# Mutating an antibody Fv against the BRCT domain of a bacterial DNA ligase

An arginine sits on a surface loop of the BRCT domain of Porphyromonas gingivalis DNA ligase, and the antibody Fv studied here meets it with acidic side chains, a backbone hydrogen bond and an aromatic ring. Around it lie small loop residues and charged helical ones.

Target sequence: AVSNRLAGKTVVISGTFEKRSRDEYKAMVEDNGGRMAGSVSSKTSFILAGSDMGPSKREKAEKLGVRLMSEEEFLRLIEE

Starting Fv: VH: QITLKESGPTLVKPTQTLTLTCTFSGFSLSTIGFEASWIRQPPGKALEWLASIYWNDNKEYNPSLKSRLTVTKDTSKNQVVLTMTNMDPVDTATYYCARDENFRFDYWGQGTLVTVSS VL: DIQMTQSPSSLSTSVGDRVTITCRASQDIDDFLAWYQQKPGKAPKLLIYDATKLASGVASRFSGSGSGTDFTFTISSLQPEDVATYFCQQNYDDDYTFGQGTKLEIK

The predicted pose of the binder on its target:
């Protein structure tokens, strides 16, 4: 890991993004000590949400109280 | 340098409760973000995940076995403990503890064979 | 839960041969797949993660490919020390499931 900024955080990535690919964001999460998951669960710390995020993941996030984080917010979190 | 070691009984009678302990060396269970898991393997069969415990004491259980499983940790002893109730001969397996690295298991104990028979 | 179907169940081939093992997921799991090697009497060892990435210290003759539902594990040139059972594992959700395994032997 490059840093521990996301230590203890589990992240789901959903949707499409303007600045980087999904694979690049996945690598950024892992490089900063975070865990990547494919599906939303009670473990999920936040969803990195791009455009066209699927309605089933959105509904599950709402039910579980999981925060949605925008591409811009995520980049500020990692690059600060 | 990181090692995990399972300990507990190797023979259990049907209906009894199994308690297994995993002792970590070279790694602290207080480490933010860690997850430890118990996984079993019946002779000649596939691996089956049983339970996981997180640094913050969150726990997850295999849904098919959840009513029979309890996982706990003791950070002062650097140990993770699995309890499985109402053992049956079909539960005969090698039981492993493993450390989770981003939802894949990078360090495993040697495993302990637990036989359930009268 | 997500079922992982591996094929073949066993394989016998010669030193130097290319070995291919496949794993199919019952639903799209993107690249959330790992491959393990398990030698007789030993715990599994992680070889490949995220479908294609080689774990630290693992020989370059091992590789993985695929995404979605169909995944392939390859040994480019079989060595005597590669005799083992190989398993895939999905880490897409928190119910981790494993393939049934492929027992690899040398003729």
């Amino acid at each position: 890991a490059v840093s521990n900024r996301l230590a203890g955080k589990t992240v789901v990535i959903s949707g499409t993004f303007e600045k980087r690919s999904r694979d690049e964001y996945k690598a950024m999460v892992e490089d900063n000590g975070g865990r990547m998951a494919g599906s939303v669960s009670s473990k999920t710390s936040f969803i990195l949400a791009g455009s066209d995020m699927g309605p089933s993941k959105r509904e599950k996030a709402e039910k579980l109280g999981v925060r949605l984080m925008s591409e811009e917010e995520f980049l500020r979190l990692i690059e600060e | 340098q990181i090692t995990l070691k399972e300990s507990g009984p190797t023979l259990v009678k049907p209906t009894q409760t199994l308690t297994l302990t995993c002792t970590f060396s070279g790694f602290s269970l207080s480490t933010i973000g860690f997850e430890a898991s118990w996984i079993r393997q019946p002779p000649g069969k596939a691996l089956e995940w049983l339970a996981s415990i997180y640094w913050n004491d969150n726990k997850e259980y295999n849904p098919s076995l959840k009513s029979r499983l309890t996982v706990t940790k003791d950070t002062s002893k650097n140990q993770v403990v699995l309890t499985m109730t109402n053992m049956d001969p079909v539960d005969t397996a090698t039981y492993y503890c493993a450390r989770d690295e981003n939802f894949r298991f990078d360090y495993w104990g040697q495993g302990t064979l637990v036989t359930v028979s009268s | 839960d997500i079922q992982m179907t591996q094929s073949p169940s066993s394989l016998s081939t010669s030193v130097g041969d290319r070995v291919t093992i496949t794993c199919r997921a019952s639903q799209d799991i993107d690249d959330f797949l790992a491959w393990y090697q398990q030698k007789p009497g030993k715990a599994p060892k992680l070889l490949i993660y995220d479908a294609t990435k080689l774990a630290s210290g693992v020989a370059s003759r091992f590789s993985g490919s695929g995404s979605g539902t169909d995944f392939t594990f390859t040994i480019s040139s079989l060595q005597p020390e590669d005799v083992a059972t190989y398993f895939c594992q999905q880490n897409y959700d928190d119910d981790y499931t494993f393939g049934q395994g492929t027992k690899l032997e040398i003729k």

Every structure and outcome described here is a computational prediction, with no experiment behind it. Numbering runs sequentially along each chain. Binder residues carry VH or VL, while target residues, such as that arginine, R35, have no chain label. Each variant is built on and compared with the baseline, the best design so far.

## VL D31W

Against the target, the VL D31W form is predicted to perform on a par with the baseline. In CDR-L1, VL D31 forms a salt bridge with K26 but lies near the like-charged D23. Tryptophan gives up both the attraction and the repulsion, and rests against R22 and K26, whose long aliphatic stems can support a ring. The gains and losses plausibly cancel, and the aspartate stays.

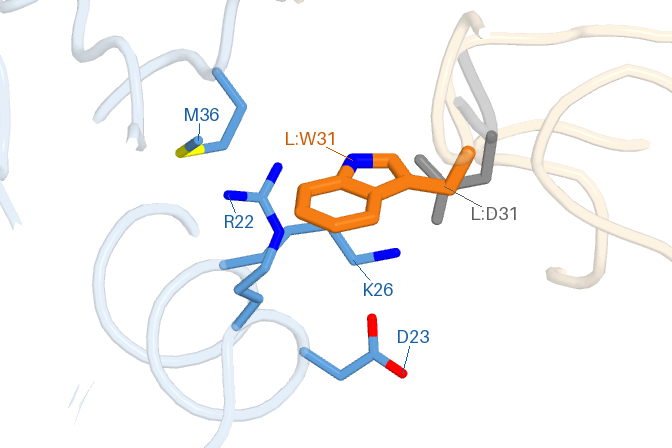
VL D31W beside target R22, D23, K26 and M36, with the old side chain in gray, the new one in orange and target residues in blue. Dashes in these pictures mark polar contacts in a single prediction; the text follows the consensus of the predictions, so the two can differ.

## VL D30E

Once VL D30E is introduced, the modeled interaction with the target strengthens. VL D30, also in CDR-L1, pairs with R22. Glutamate keeps that salt bridge and adds one to K57, while the neighboring VL D31 gains a bridge to R22. The extra methylene probably lets the same charge reach between these basic helical residues. This variant becomes the baseline.

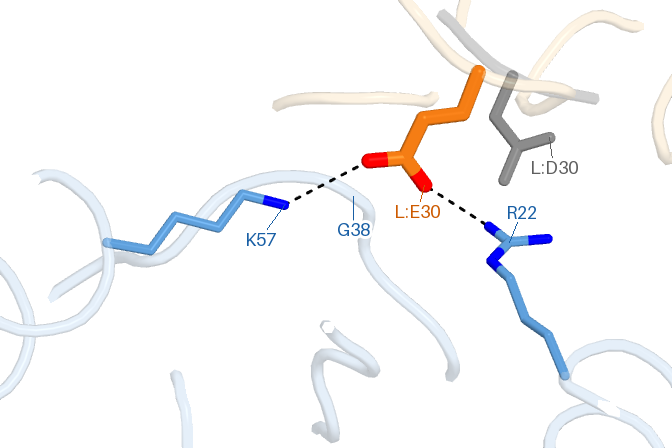
VL D30E with target R22, G38 and K57.

## VH I32V/G33N/E60D

Modeling suggests that, with VH I32V/G33N/E60D, the binder roughly retains its affinity. In CDR-H1, valine leans on A7 as isoleucine does. Asparagine keeps the glycine's backbone hydrogen bond to R35, packs against that arginine and bonds to the backbone of target G8 and G33. In CDR-H2, the shorter acid at VH 60 still pairs with K43.

The added contacts bring no net benefit, though a combined variant can hide opposing effects. The baseline is unchanged.

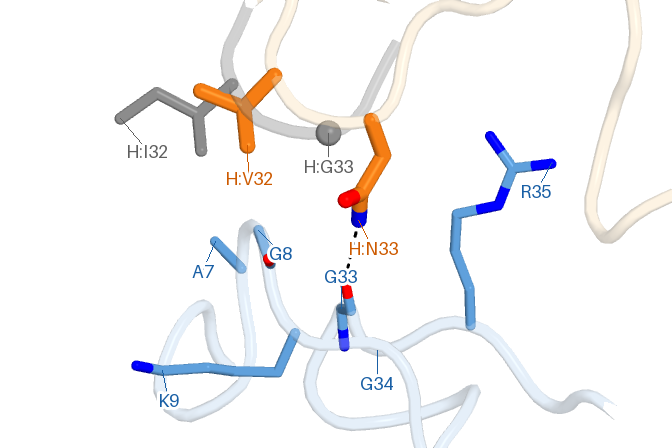
VH G33N and I32V with target A7, G8, K9, G33, G34 and R35.

## VH G33N

As I read the prediction, VH G33N alone is a non-event for binding. The asparagine again hydrogen bonds to the backbone of target G8 and G33, but here the backbone bond to R35 disappears. An amide must shed water to make such bonds, which may be why they yield little either here or in the triple mutant. The baseline keeps its glycine.

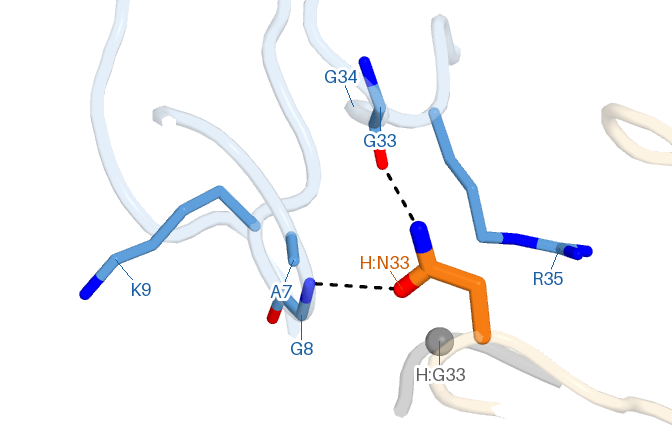
VH G33N with target A7 to K9 and G33 to R35.

## VH I32V

Swapped into the baseline, VH I32V leaves predicted binding about where it was. Valine is one carbon smaller than isoleucine but is still branched and nonpolar, and it preserves the contact with A7. That carbon appears dispensable. The mutation is not carried forward.

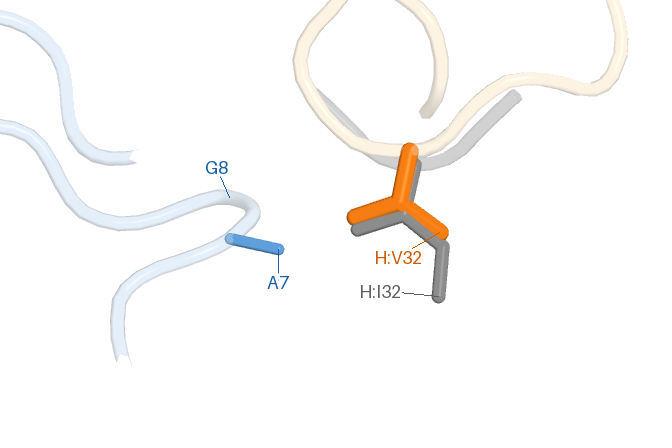
VH I32V next to target A7 and G8.

## VL D94P

The VL D94P form is predicted to perform worse against the target than the baseline. VL D94, in CDR-L3, makes a salt bridge with K43. Proline replaces it with packing and a backbone hydrogen bond to the same lysine. Nearby, VL D93 gains a hydrogen bond to S39, and VH Y54 loses its own to K43.

In this setting, the new contacts apparently fail to repay the polar partners that K43 loses. The variant is set aside.

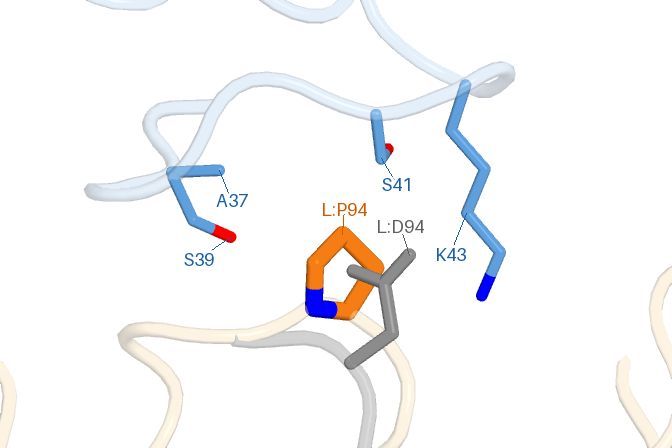
VL D94P with target A37, S39, S41 and K43.

## VL F32M

With VL F32M in place, the computed interaction weakens sharply. The CDR-L1 phenylalanine lies across M36, A37 and G38, whereas methionine reaches only A37 and G38. The salt bridge from VL D31 to R22 and the backbone hydrogen bond from VL Y92 to S39 also vanish.

A flat, rigid ring suits a stretch of loop where small residues leave the backbone exposed, and it may steady its neighbors as a flexible chain cannot. Phenylalanine stays.

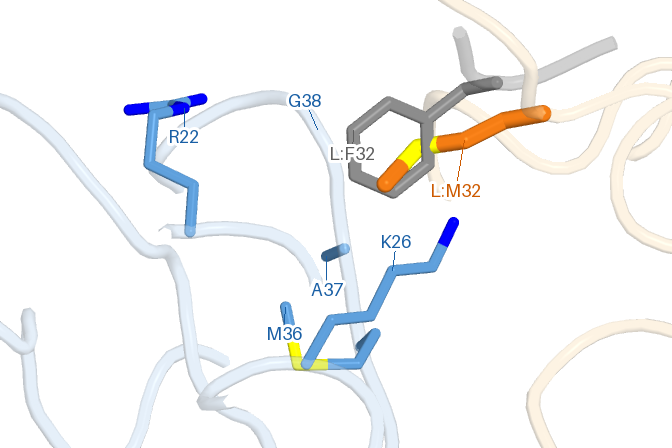
VL F32M with target R22, K26, M36, A37 and G38.

## VH I32E

Modeling suggests that VH I32E costs the binder affinity. Glutamate still touches A7, but it brings a charge to a methyl group that offers nothing in return, a likely penalty that valine avoids. The VL D31 bridge to R22 is lost as well, for no evident local reason. The baseline stands.

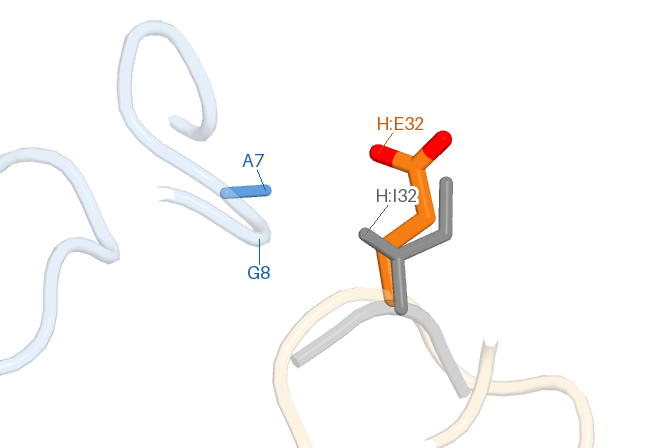
VH I32E beside target A7 and G8.

## VH I32G

By my reading of the model, VH I32G is a large loss for binding. Without a side chain, the position leaves A7 and only grazes N4. Other residues gain packing, VH Y54 on R35, VH W55 on A7 and VH N102 on M36, while VH Y54 loses its hydrogen bond to K43.

Glycine may loosen CDR-H1 as well as remove nonpolar surface. Taken with the valine and glutamate results, this points to a preference for a branched hydrophobic residue, and isoleucine is retained.

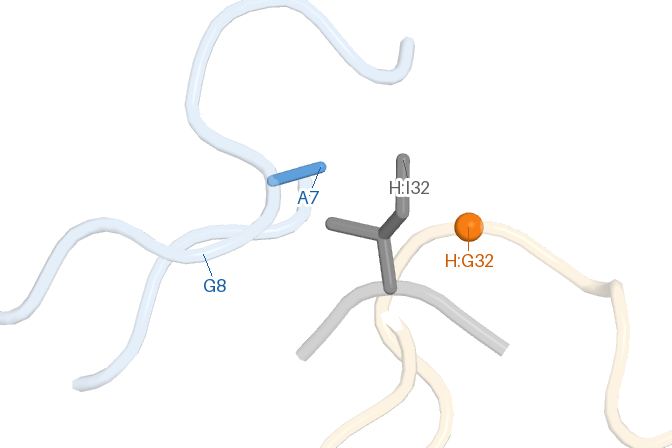
VH I32G with target A7 and G8.

## VH D100Q

Placed in the baseline, VH D100Q impairs predicted binding. VH D100, in CDR-H3, forms a salt bridge with R35, and the neutral glutamine hardly reaches that arginine. The likely cost is the removal of a charge pair that is engaged in this baseline, with nothing to replace it. The mutation is dropped.

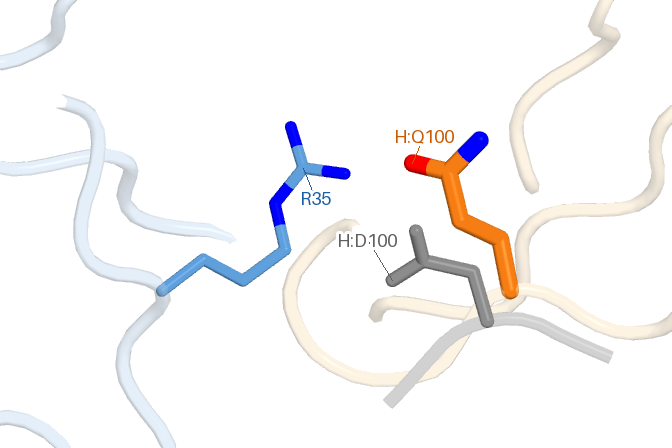
VH D100Q and target R35.

## VH G33N with VL D31E/D94P

Against the target, the form combining VH G33N with VL D31E/D94P is predicted to outperform the baseline. VH N33 trades the backbone bond to R35 for hydrogen bonds to the backbone of target G8 and G33, and nestles against target A7 and G33. VL E31 keeps the bridges to R22 and K26 and remains close to D23. VL P94 gives up the K43 bridge and just brushes S39. Meanwhile VH I32 leaves A7, and VH Y54 exchanges its hydrogen bond to K43 for packing on R35.

Alone, VH G33N is neutral and VL D94P is harmful, while VL D31E has no separate test. The longer acid may help, or the mutations may depend on each other, so none can take the credit. All three enter the baseline.

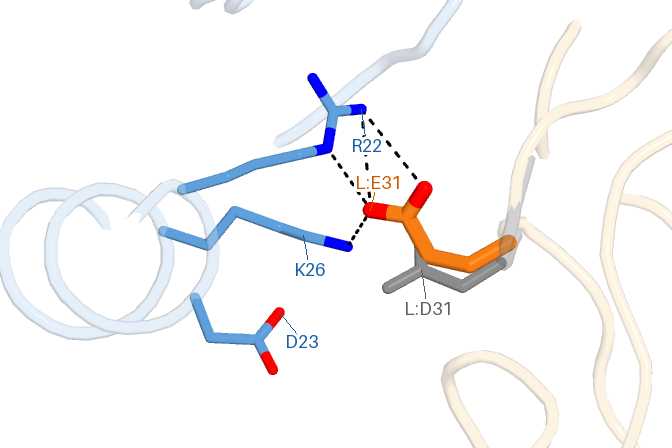
VL D31E with target R22, D23 and K26.

## VH Y54L with VL Y96F

Once VH Y54L and VL Y96F are introduced, the predicted interaction grows stronger. In CDR-H2, the tyrosine rests on R35, which leucine only skims. In CDR-L3, neither residue at VL 96 holds a lasting target contact. VH E60 switches its salt bridge from K43 to R35, and VL P94 settles against A37 as VH F103 leaves it.

Both tyrosines hydrogen bond to K43 in the starting design but no longer do so in this baseline, so their hydroxyls may have become expendable. The contacts do not clearly explain the gain or say which mutation supplies it. Both are carried forward.

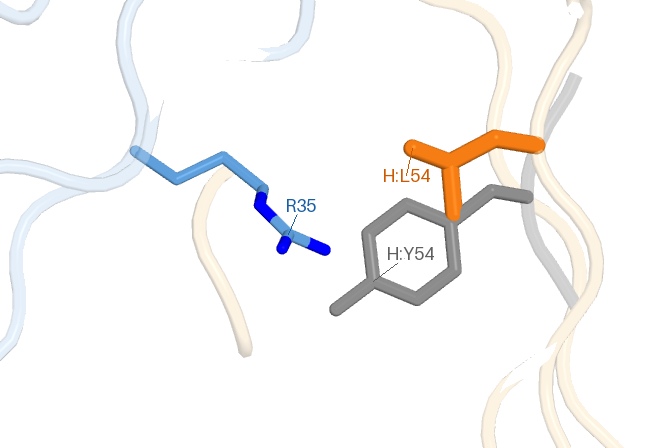
VH Y54L beside target R35.

## VH D100L

Modeling suggests that the binder gains affinity upon VH D100L. In this baseline the aspartate has no stable contact with the target, and neither does leucine. Elsewhere, VH E60 returns from R35 to K43, VL Y92 gains a hydrogen bond to the G38 backbone, and VL D93 packs against S39. VH N102 loses its hydrogen bonds to target E30 and the M36 backbone.

The earlier glutamine removes a working salt bridge, whereas leucine replaces a charge that is already disengaged from the target. It may improve packing within the antibody, although the different baselines prevent a direct comparison. Leucine joins the baseline.

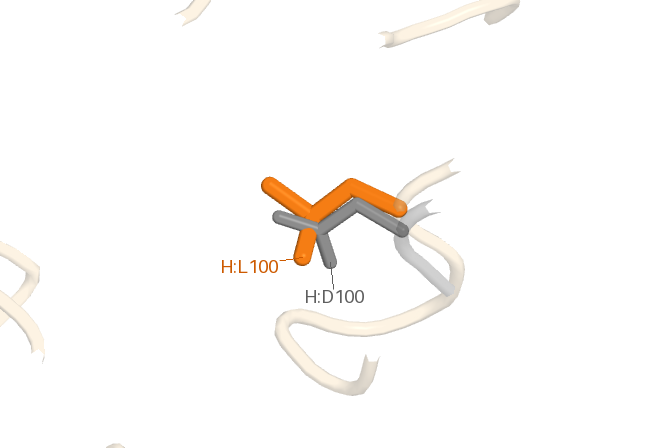
VH D100L, with no target residue near enough to be drawn.

## VL Y92S

The way I see the prediction, VL Y92S makes little difference to binding. This CDR-L3 residue pairs its backbone with those of G38 and S39, and serine preserves that pairing. It loses the tyrosine's packing and additional bond to G38, but makes new hydrogen bonds to S39. VL D93 lets go of S39, and VL P94 of A37.

The backbone pairing may matter most here, with the serine's bonds offsetting the other losses. Tyrosine remains.

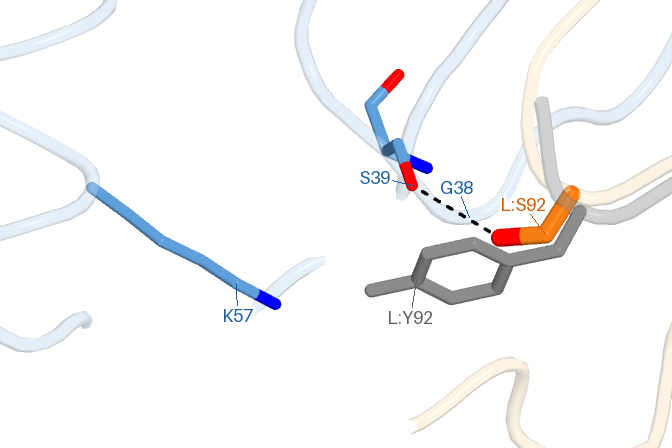
VL Y92S with target G38, S39 and K57.

## VH F103L

Swapped into the baseline, VH F103L reduces computed binding. The CDR-H3 phenylalanine spans T10, R35 and M36, while leucine holds only M36. VL Y92 loses a hydrogen bond to the G38 backbone, and a new salt bridge from VL K53 to D23 does not make up the difference. Leucine seems too small to cover both the strand and the loop, so the ring stays.

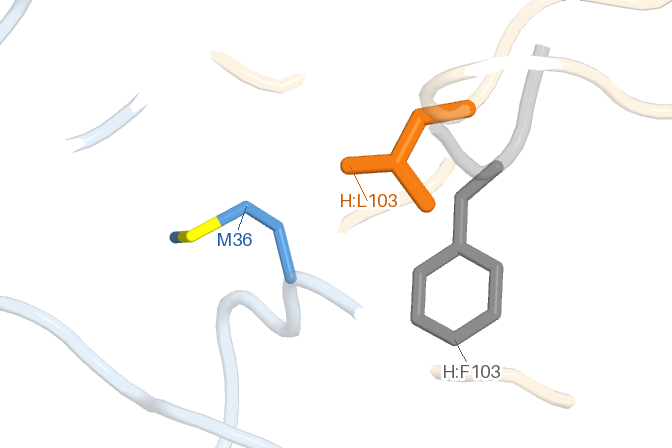
VH F103L with target M36, the old binder overlaid on the new pose.

## The resulting design

The best design carries VH G33N/Y54L/D100L and VL D30E/D31E/D94P/Y96F. It is predicted to bind far better than the starting Fv, and its interface is modeled with confidence.

Final Fv: VH: QITLKESGPTLVKPTQTLTLTCTFSGFSLSTINFEASWIRQPPGKALEWLASILWNDNKEYNPSLKSRLTVTKDTSKNQVVLTMTNMDPVDTATYYCARLENFRFDYWGQGTLVTVSS VL: DIQMTQSPSSLSTSVGDRVTITCRASQDIEEFLAWYQQKPGKAPKLLIYDATKLASGVASRFSGSGSGTDFTFTISSLQPEDVATYFCQQNYDPDFTFGQGTKLEIK

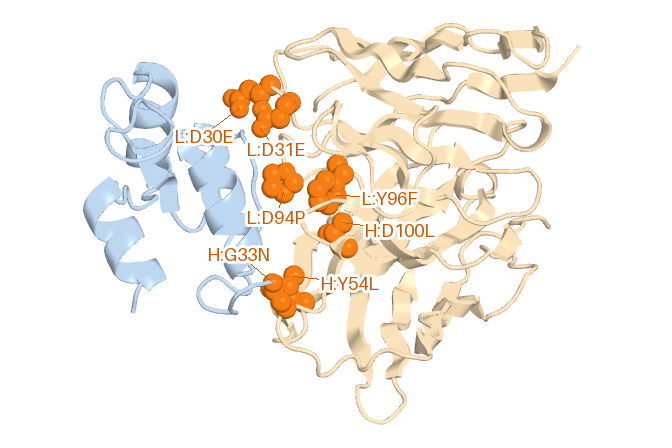
The whole final complex, with the target in pale blue, the binder in pale orange and side chains that differ from the start as orange spheres.

## What this target wants from a binder

The predictions favor aromatic rings over the loop from R35 to G38. VL F32 and VH F103 supply them, and the nonaromatic replacement tried at each fares worse. VL 92 adds backbone pairing with G38 and S39 and accepts either tyrosine or serine.

Acidic side chains meet the surrounding basic residues. Glutamate is favored over aspartate at VL 30, where it reaches R22 and K57. In the final model, VL E31 and VL D50 engage K26, VH E35 holds R35, and VH E60 and VL D95 pair with K43. VH R104 supplies the opposite charge for target E30. Near N4, A7 and G8, the predictions favor a branched nonpolar residue at VH 32 and accommodate an amide at VH 33.

The models argue against glycine or glutamate at VH 32, and against removing an engaged salt bridge to R35 or K43 as a lone change. Proline at VL 94 is favored only in combination, and leucine at VH 100 is favored in a baseline where the aspartate has already left R35, so both choices should be judged within the interface around them.